Student: The target is the V-FLIP-like protein from Gammaherpesvirinae.

Target sequence: MDSILRALDDDLYRSEKECFIFLTTNLRPVCEPDNFYQTLSQEDVIRTLSIPLLTEATYAINRFDLLQRIFSMSKKQAMDTVMVPHLSLIPQWKLAVYMLYENLTDFEVRAIYFANQHIVGKVPDHPKFLDFIFTLHTKYAFSTSAIRFLLTRMLSLLRREDLKKTLTNTWP

Starting binder: RRRRRREYSREELEEIFFDILDLIQRDFPPANGEELEERLDDFLRFFRQFFPPDEFDDLLRRYRRRR

Predicted starting complex, target first:
């Protein structure tokens, strides 16, 4: 476990580290430089991690090069493991939110923040979509259903009917 | 690993701008006028970068006419 987390810390970009924290933990998905390994190796965090979970997250962020280099798995082997029909270890709502993260522009993320300032407060200088979702879920105790509803309204406001359809398909 | 791009028409940007302006003004309590003004100023500063200055002033005039 320890050597895997160090390798991920070396090889992931900062934005990918934040995605990894969002997908694999209940911690705030904000990563300061050189803090990823320290964050995930805390005793109460690392005991919730597993190699199958880290493999699934690495697959979800499309780092197939790291699947091979760090986990000694081909893309096909990882797909077969993750696609075992009974269980993804990552909650489906987090995978759907990650899909939006990949497809929303910086303009759209900032627009979502401005539209929800009555909830989350002043828009930060560097707004991050995953941190917005974390804040709703953890700080303001939004249910996943409430987050889905809010996101659907925001995608309508942004004229992103393509993403509304994708959200419905990935988050039944 | 590819981000999906969304290119907005001028008309779409104007509609989004008006919709967010409406939300900002409806969702803040009236008794907090200084905070509302700050939030509006922040939003206007962000959004004007997508328009020439004279066109942005016209956009604001059109919004005021719609109420």
């Amino acid at each position: 476990m320890d050597s895997i987390l160090r390798a991920l810390d070396d090889d992931l970009y900062r934005s990918e580290k934040e995605c990894f924290i969002f997908l694999t933990t209940n911690l705030r998905p904000v990563c300061e430089p050189d803090n990823f390994y320290q964050t995930l190796s805390q005793e109460d965090v690392i005991r919730t991690l597993s190699i199958p979970l880290l493999t699934e997250a690495t697959y979800a962020i499309n780092r197939f090069d790291l699947l091979q280099r760090i986990f000694s798995m081909s893309k096909k082997q990882a797909m077969d493991t993750v696609m075992v029909p009974h269980l993804s270890l990552i909650p489906q709502w987090k995978l759907a939110v990650y899909m939006l993260y990949e497809n929303l522009t910086d303009f759209e993320v900032r627009a979502i923040y401005f539209a929800n300032q009555h909830i989350v407060g002043k828009v930060p200088d560097h707004p991050k979509f995953l941190d917005f979702i974390f804040t709703l879920h953890t700080k303001y105790a939004f249910s996943t259903s409430a987050i889905r509803f809010l996101l659907t309204r925001m995608l309508s406001l942004l004229r992103r009917e393509d993403l509304k359809k994708t959200l419905t398909n990935t988050w039944p | 690993r590819r981000r999906r791009r969304r290119e907005y028409s001028r008309e779409e940007l104007e509609e989004i701008f008006f919709d967010i302006l409406d939300l900002i003004q409806r969702d803040f309590p009236p008794a907090n006028g200084e905070e509302l003004e700050e939030r509006l100023d922040d939003f206007l500063r962000f959004f004007r970068q997508f328009f020439p200055p004279d066109e942005f002033d016209d956009l604001l005039r059109r919004y005021r006419r719609r109420r």

All structures and binding effects here are computed predictions, with no experimental measurements behind them.

What does F47P do to the binder?

Tutor: It is predicted to impair binding severely. Phe47, in the binder's second helix, rests against the target's Phe107, while proline makes no lasting target contact. Binder contacts with His118 and Lys122 also disappear, though Ile24 reaches the target's Phe114. Losing the ring probably matters, and proline may also distort the helix, since it lacks a backbone hydrogen to donate. The starting design remains the current lead.

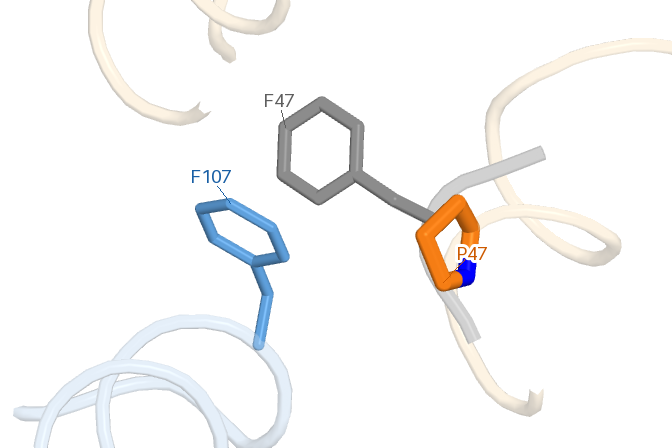
F47P beside the target's Phe107, with the old side chain gray, the new one orange and target residues blue. Each close-up shows one of several predicted models, with close polar atoms joined by dashes; only those that persist from model to model count as bonds in the text.

Student: And F46W, next door?

Tutor: Computed binding goes up, and this mutant becomes the current lead. Phe46 lies against the target's Phe107, Arg110 and Phe114. Tryptophan keeps those partners and adds Ala111, so its broader ring plausibly covers this largely nonpolar patch better. Elsewhere, the binder's Asp42 meets Phe114, Ile16 loses the target's Leu158, and Arg26 comes near the target's like-charged Arg153.

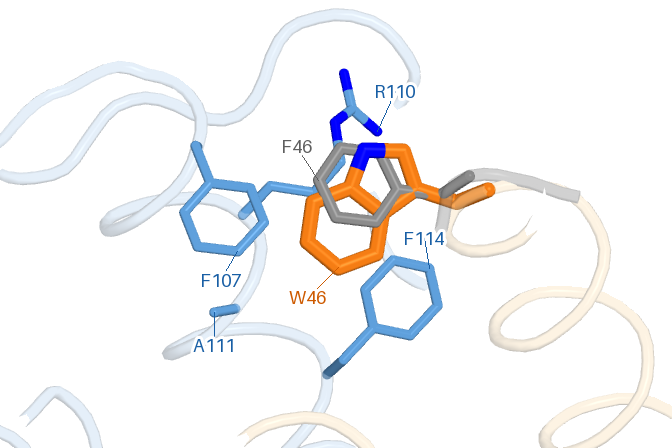
F46W with the target's Phe107, Arg110, Ala111 and Phe114.

Student: What happens when Q25V/R67Q is added?

Tutor: The pair is expected to help, so both changes join Trp46 in the current lead. Position 25 in the first helix and position 67 at the tail have no steady target contact before or after, so direct contacts don't explain it. The binder's Leu23 now meets the target's Ala115, and Arg26 leaves Arg153, while Asp27 and Arg39 lose the target's His118 and Lys122, respectively. The binder may settle differently, but neither change can be credited alone.

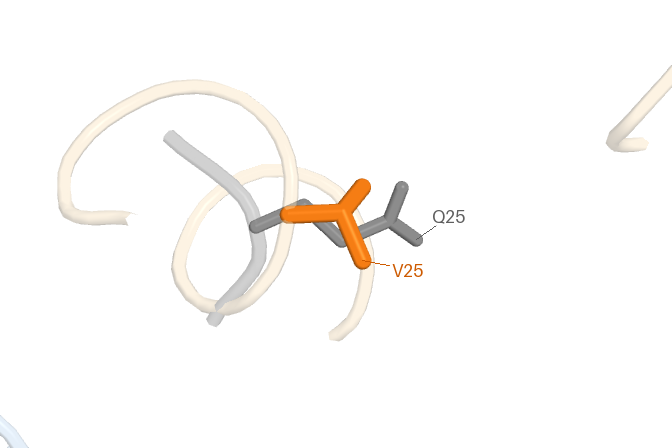
Q25V, with no target residue close enough to be drawn.

Student: What about F47Y?

Tutor: Computed binding stays about level, so Phe47 remains. Tyrosine leans on the target's Phe107 as phenylalanine does. Alongside the proline result, this suggests that a helix-compatible ring serves here, with no evident benefit from a hydroxyl.

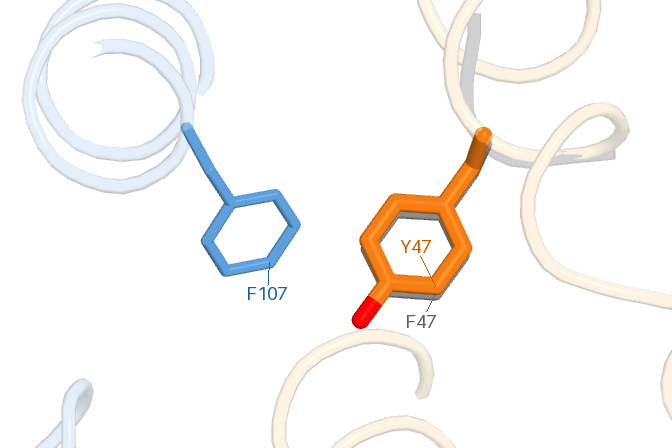
F47Y next to the target's Phe107.

Student: How does R6P fare?

Tutor: It makes little predicted difference and is not kept. Arg6, in the binder's opening loop, hydrogen-bonds to the backbone of the target's Arg159 but sits against the similarly positive Arg160. Proline touches Thr105 and Arg160, giving up both the bond and the repulsion, which may offset each other.

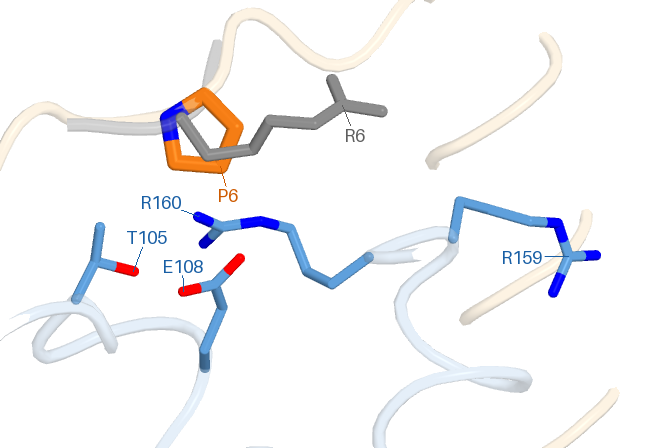
R6P among the target's Thr105, Glu108, Arg159 and Arg160.

Student: What does D42A do?

Tutor: Predicted binding hardly moves, and Asp42 stays. This second-helix residue touches the target's Phe114 and forms a salt bridge with Lys122. Alanine retains only the Phe114 contact. The bridge seems dispensable, as charge pairs exposed to water often are.

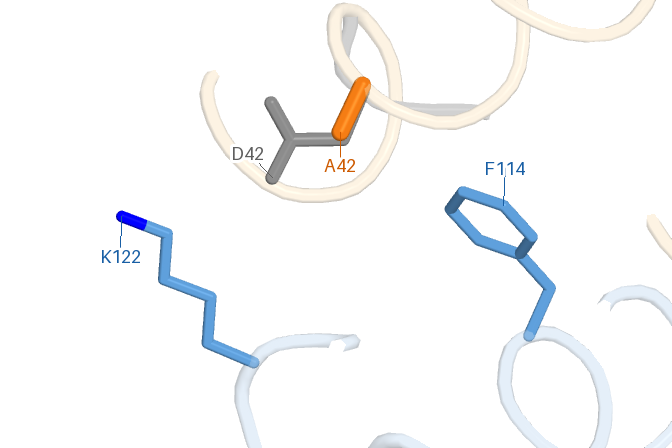
D42A with the target's Phe114 and Lys122.

Student: And L13M, in the first helix?

Tutor: The prediction is essentially unchanged, so Leu13 is retained. Both side chains meet the target's Phe107, and their similar size and greasiness probably make them interchangeable.

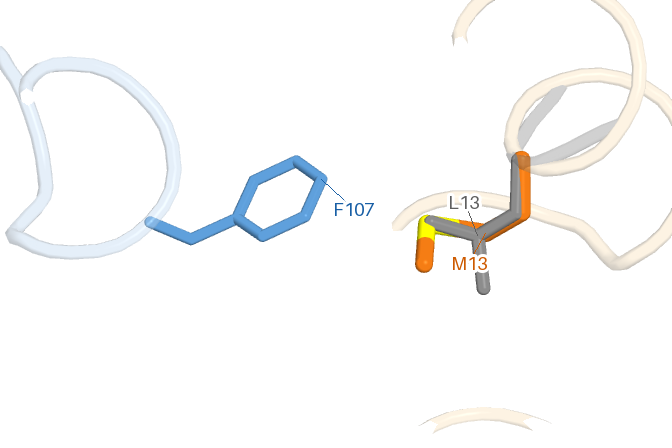
L13M beside the target's Phe107.

Student: What comes of R39L?

Tutor: It is expected neither to help nor to hurt, leaving the current lead in place. Arg39, in the second helix, lies against the target's Gln117. Leucine does too and also reaches Phe114, but extra nonpolar contact evidently does not guarantee a gain.

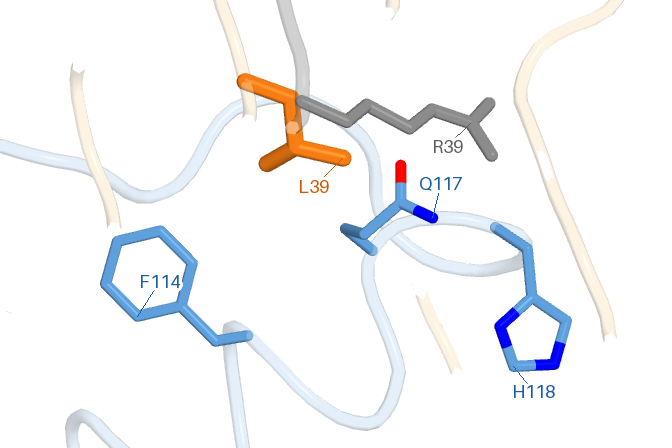
R39L near the target's Phe114, Gln117 and His118.

Student: What about W46A?

Tutor: Computed binding drops sharply, and Trp46 stays. Alanine touches the target's Arg110 and Val123, with a backbone hydrogen bond to Arg110, but loses Phe107, Ala111 and Phe114. Other contacts shift too: the binder's Ile16 and Phe17 find partners, while Arg39 and Asp42 lose Gln117 and Phe114. The order of tryptophan, then phenylalanine, then alanine suggests that this patch rewards a large aromatic surface.

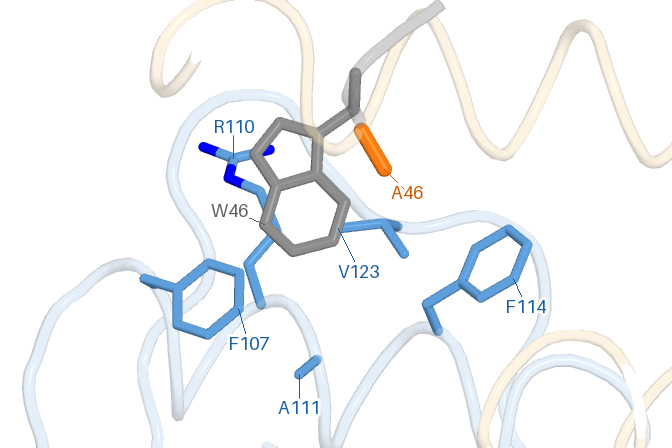
W46A with the target's Phe107, Arg110, Ala111, Phe114 and Val123.

Student: How does E12L/R39H turn out?

Tutor: Predicted binding is about the same, so neither is adopted. In the first helix, Glu12 only grazes the target's Arg159, whereas leucine settles against it. His39 keeps the Gln117 contact and adds a backbone hydrogen bond there. The binder's Arg6 and Tyr8 also rearrange their polar contacts, without a net benefit.

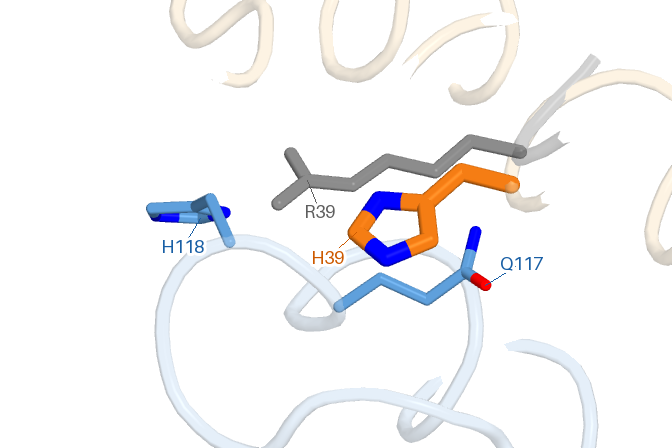
R39H beside the target's Gln117 and His118.

Student: And R4I/E15Q?

Tutor: No clear effect is predicted, and the current lead stands. Loop position 4 merely brushes the target around Asn103 and Thr105 with either residue. In the first helix, Gln15 still touches the target's Arg159 but cannot form Glu15's salt bridge. The binder's Asp19 also pairs with that arginine, which may cushion the loss.

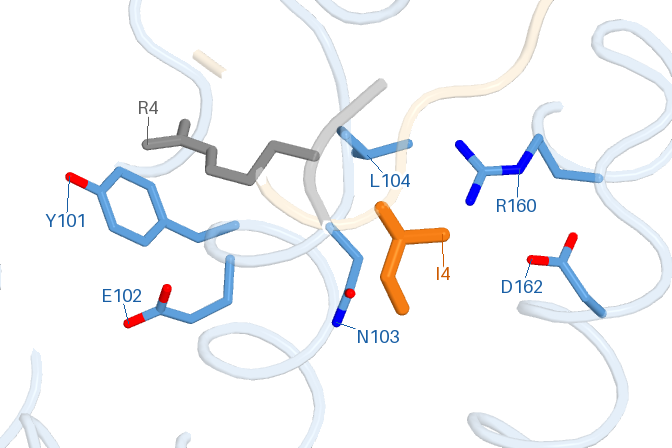
R4I near the target's Tyr101, Glu102, Asn103, Leu104, Arg160 and Asp162.

Student: What does R4E/Y8K do?

Tutor: Computed binding holds steady, and both are set aside. Glu4 only skims the target's Thr105. Tyr8, in the same loop, contacts the target's Phe107, Glu108 and Leu158, hydrogen-bonding to Glu108 and the Leu158 backbone. Lysine keeps much of this and forms a salt bridge with Glu108, but loses the snug fit against Leu158 and brings positive charge near Arg160. These effects may balance.

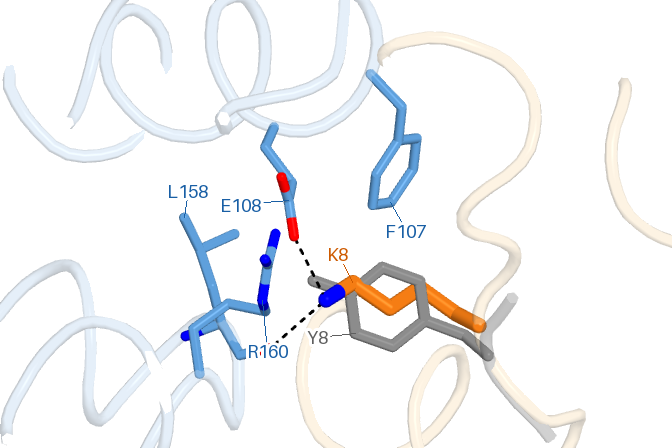
Y8K with the target's Phe107, Glu108, Leu158 and Arg160.

Student: What about R5S?

Tutor: It leaves predicted binding much as it is and is not carried forward. Either residue at this loop position makes only glancing contact with the target's Thr105, so there seems little to lose.

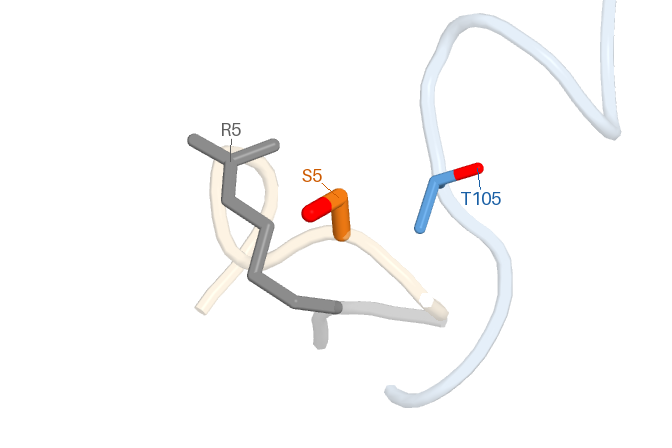
R5S near the target's Thr105.

Student: And R6A/L13Y?

Tutor: Together they have no appreciable computed effect, so the current lead holds. Ala6 drops arginine's contacts with the target's Arg159 and Arg160, repulsion included. Tyr13 takes over leucine's place against Phe107, suggesting that this spot also has room for a ring.

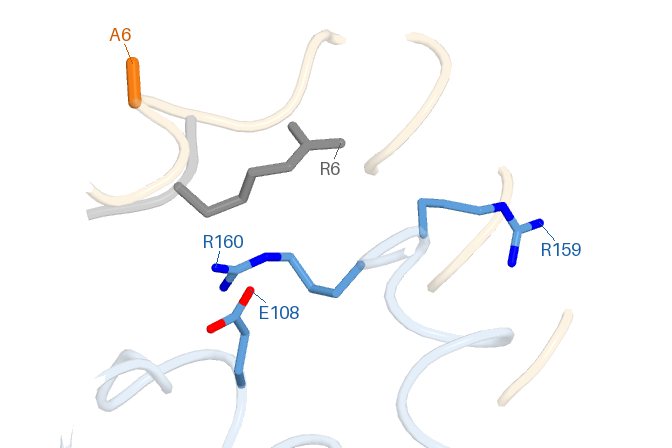
R6A near the target's Glu108, Arg159 and Arg160.

Student: What if both aspartates grow longer, in D19E/D42E?

Tutor: The mutant is predicted to bind about equally well and is not kept. Glu19, in the first helix, preserves the contact with the target's Leu157 and the salt bridge to Arg159. Glu42 likewise preserves those with Phe114 and Lys122. Flexible side chains probably absorb the extra length.

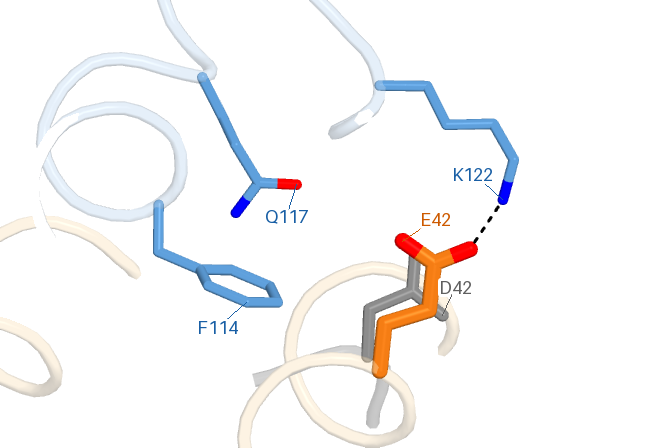
D42E, from D19E/D42E, with the target's Phe114, Gln117 and Lys122.

Student: How about F28I/D42E?

Tutor: This combination is expected to hurt and is dropped. Phe28, in the loop between the first two helices, rests on the target's His118, while isoleucine has no steady target contact. Glu42 again keeps aspartate's partners. Since D42E is tolerated alongside D19E, losing the ring is the likelier cause, although F28I is not tested alone.

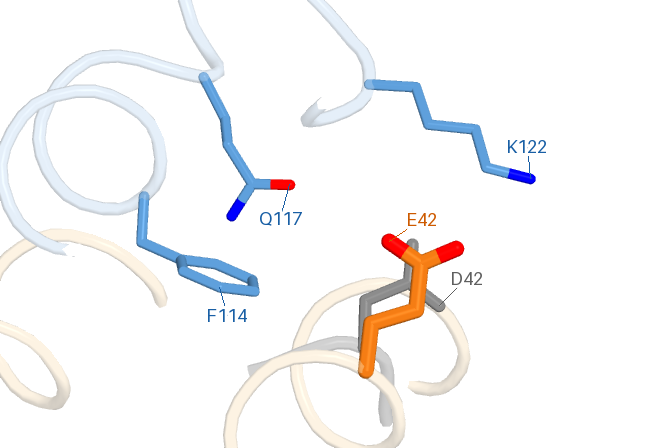
D42E, from F28I/D42E, with the target's Phe114, Gln117 and Lys122.

Student: What does R4E do by itself?

Tutor: Computed binding barely shifts, so Arg4 stays. Glutamate trades faint contacts along the target's Glu102 to Thr105 for a place near the like-charged Asp106, while the binder's Glu15 nestles closer to Arg159. Tolerance of a charge reversal suggests that position 4 contributes little.

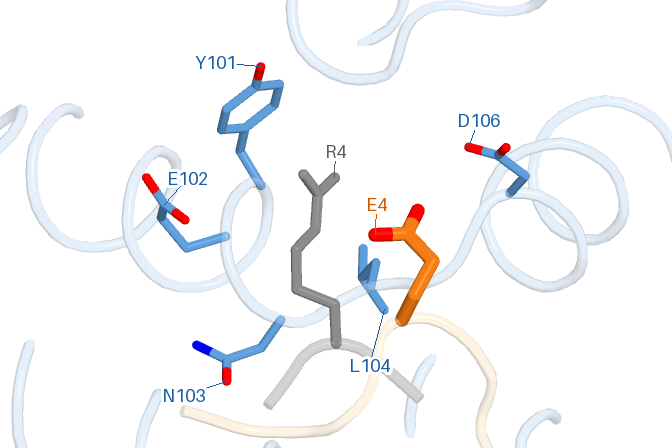
R4E near the target's Tyr101, Glu102, Asn103, Leu104 and Asp106.

Student: And R6P/E12S?

Tutor: Again the prediction is about even, and neither is retained. Pro6 lies against the target's Thr105, Glu108 and Arg160, without arginine's hydrogen bond or repulsion. Ser12 gives up glutamate's slight touch on Arg159, apparently at little cost.

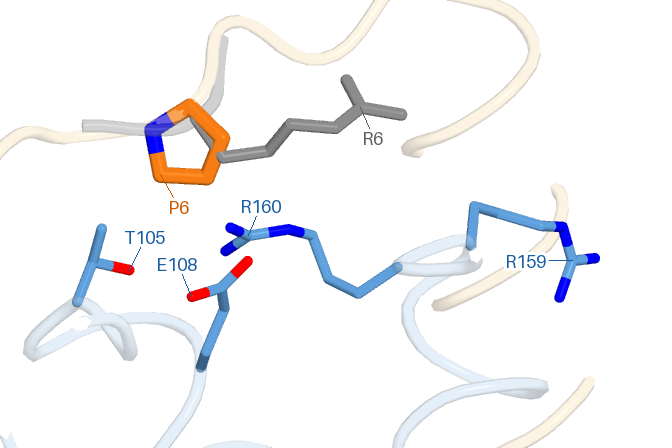
R6P, from R6P/E12S, with the target's Thr105, Glu108, Arg159 and Arg160.

Student: Which design comes out best overall?

Tutor: The one carrying Q25V/F46W/R67Q. It is predicted to bind far better than the start, with a confidently modelled interface.

Final sequence: RRRRRREYSREELEEIFFDILDLIVRDFPPANGEELEERLDDFLRWFRQFFPPDEFDDLLRRYRRRQ

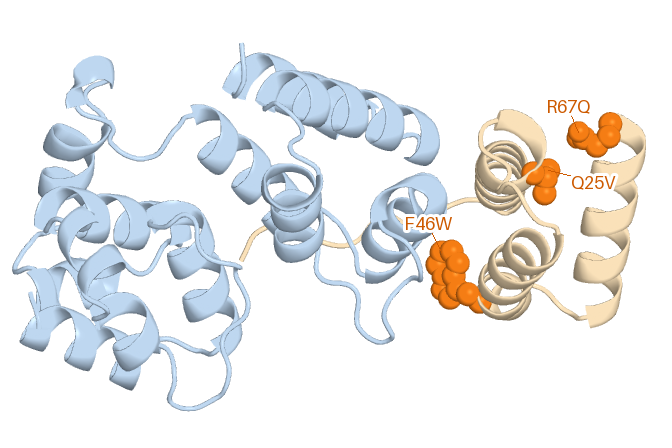
The final complex, with the target pale blue, the binder pale orange and side chains that differ from the start as orange spheres.

Student: So what does this target want from a binder?

Tutor: The predictions favor broad nonpolar coverage of the target's helical face from Phe107 to Phe114. Binder position 46 does best with tryptophan, and position 47 takes phenylalanine or tyrosine. The binder's Leu13 and Phe50 also meet Phe107, while Ile20 and Phe43 meet Phe114 and Leu23 meets Ala115. Of these, only position 13 is varied, and it appears to accept other bulky side chains. A ring at 28, against the target's His118, seems worth keeping, and Val25 and Gln67 are favored as a pair.

Around that core, the binder's Tyr8, Glu15, Asp19 and Asp42 supply polar contacts to the target's Glu108, Arg159 and Lys122, but the substitutions tried there, as at 4, 5, 6, 12 and 39, make little predicted difference. What the predictions argue against is shrinking position 46 to alanine, putting proline into the helix at 47 and, less certainly, removing the ring at 28.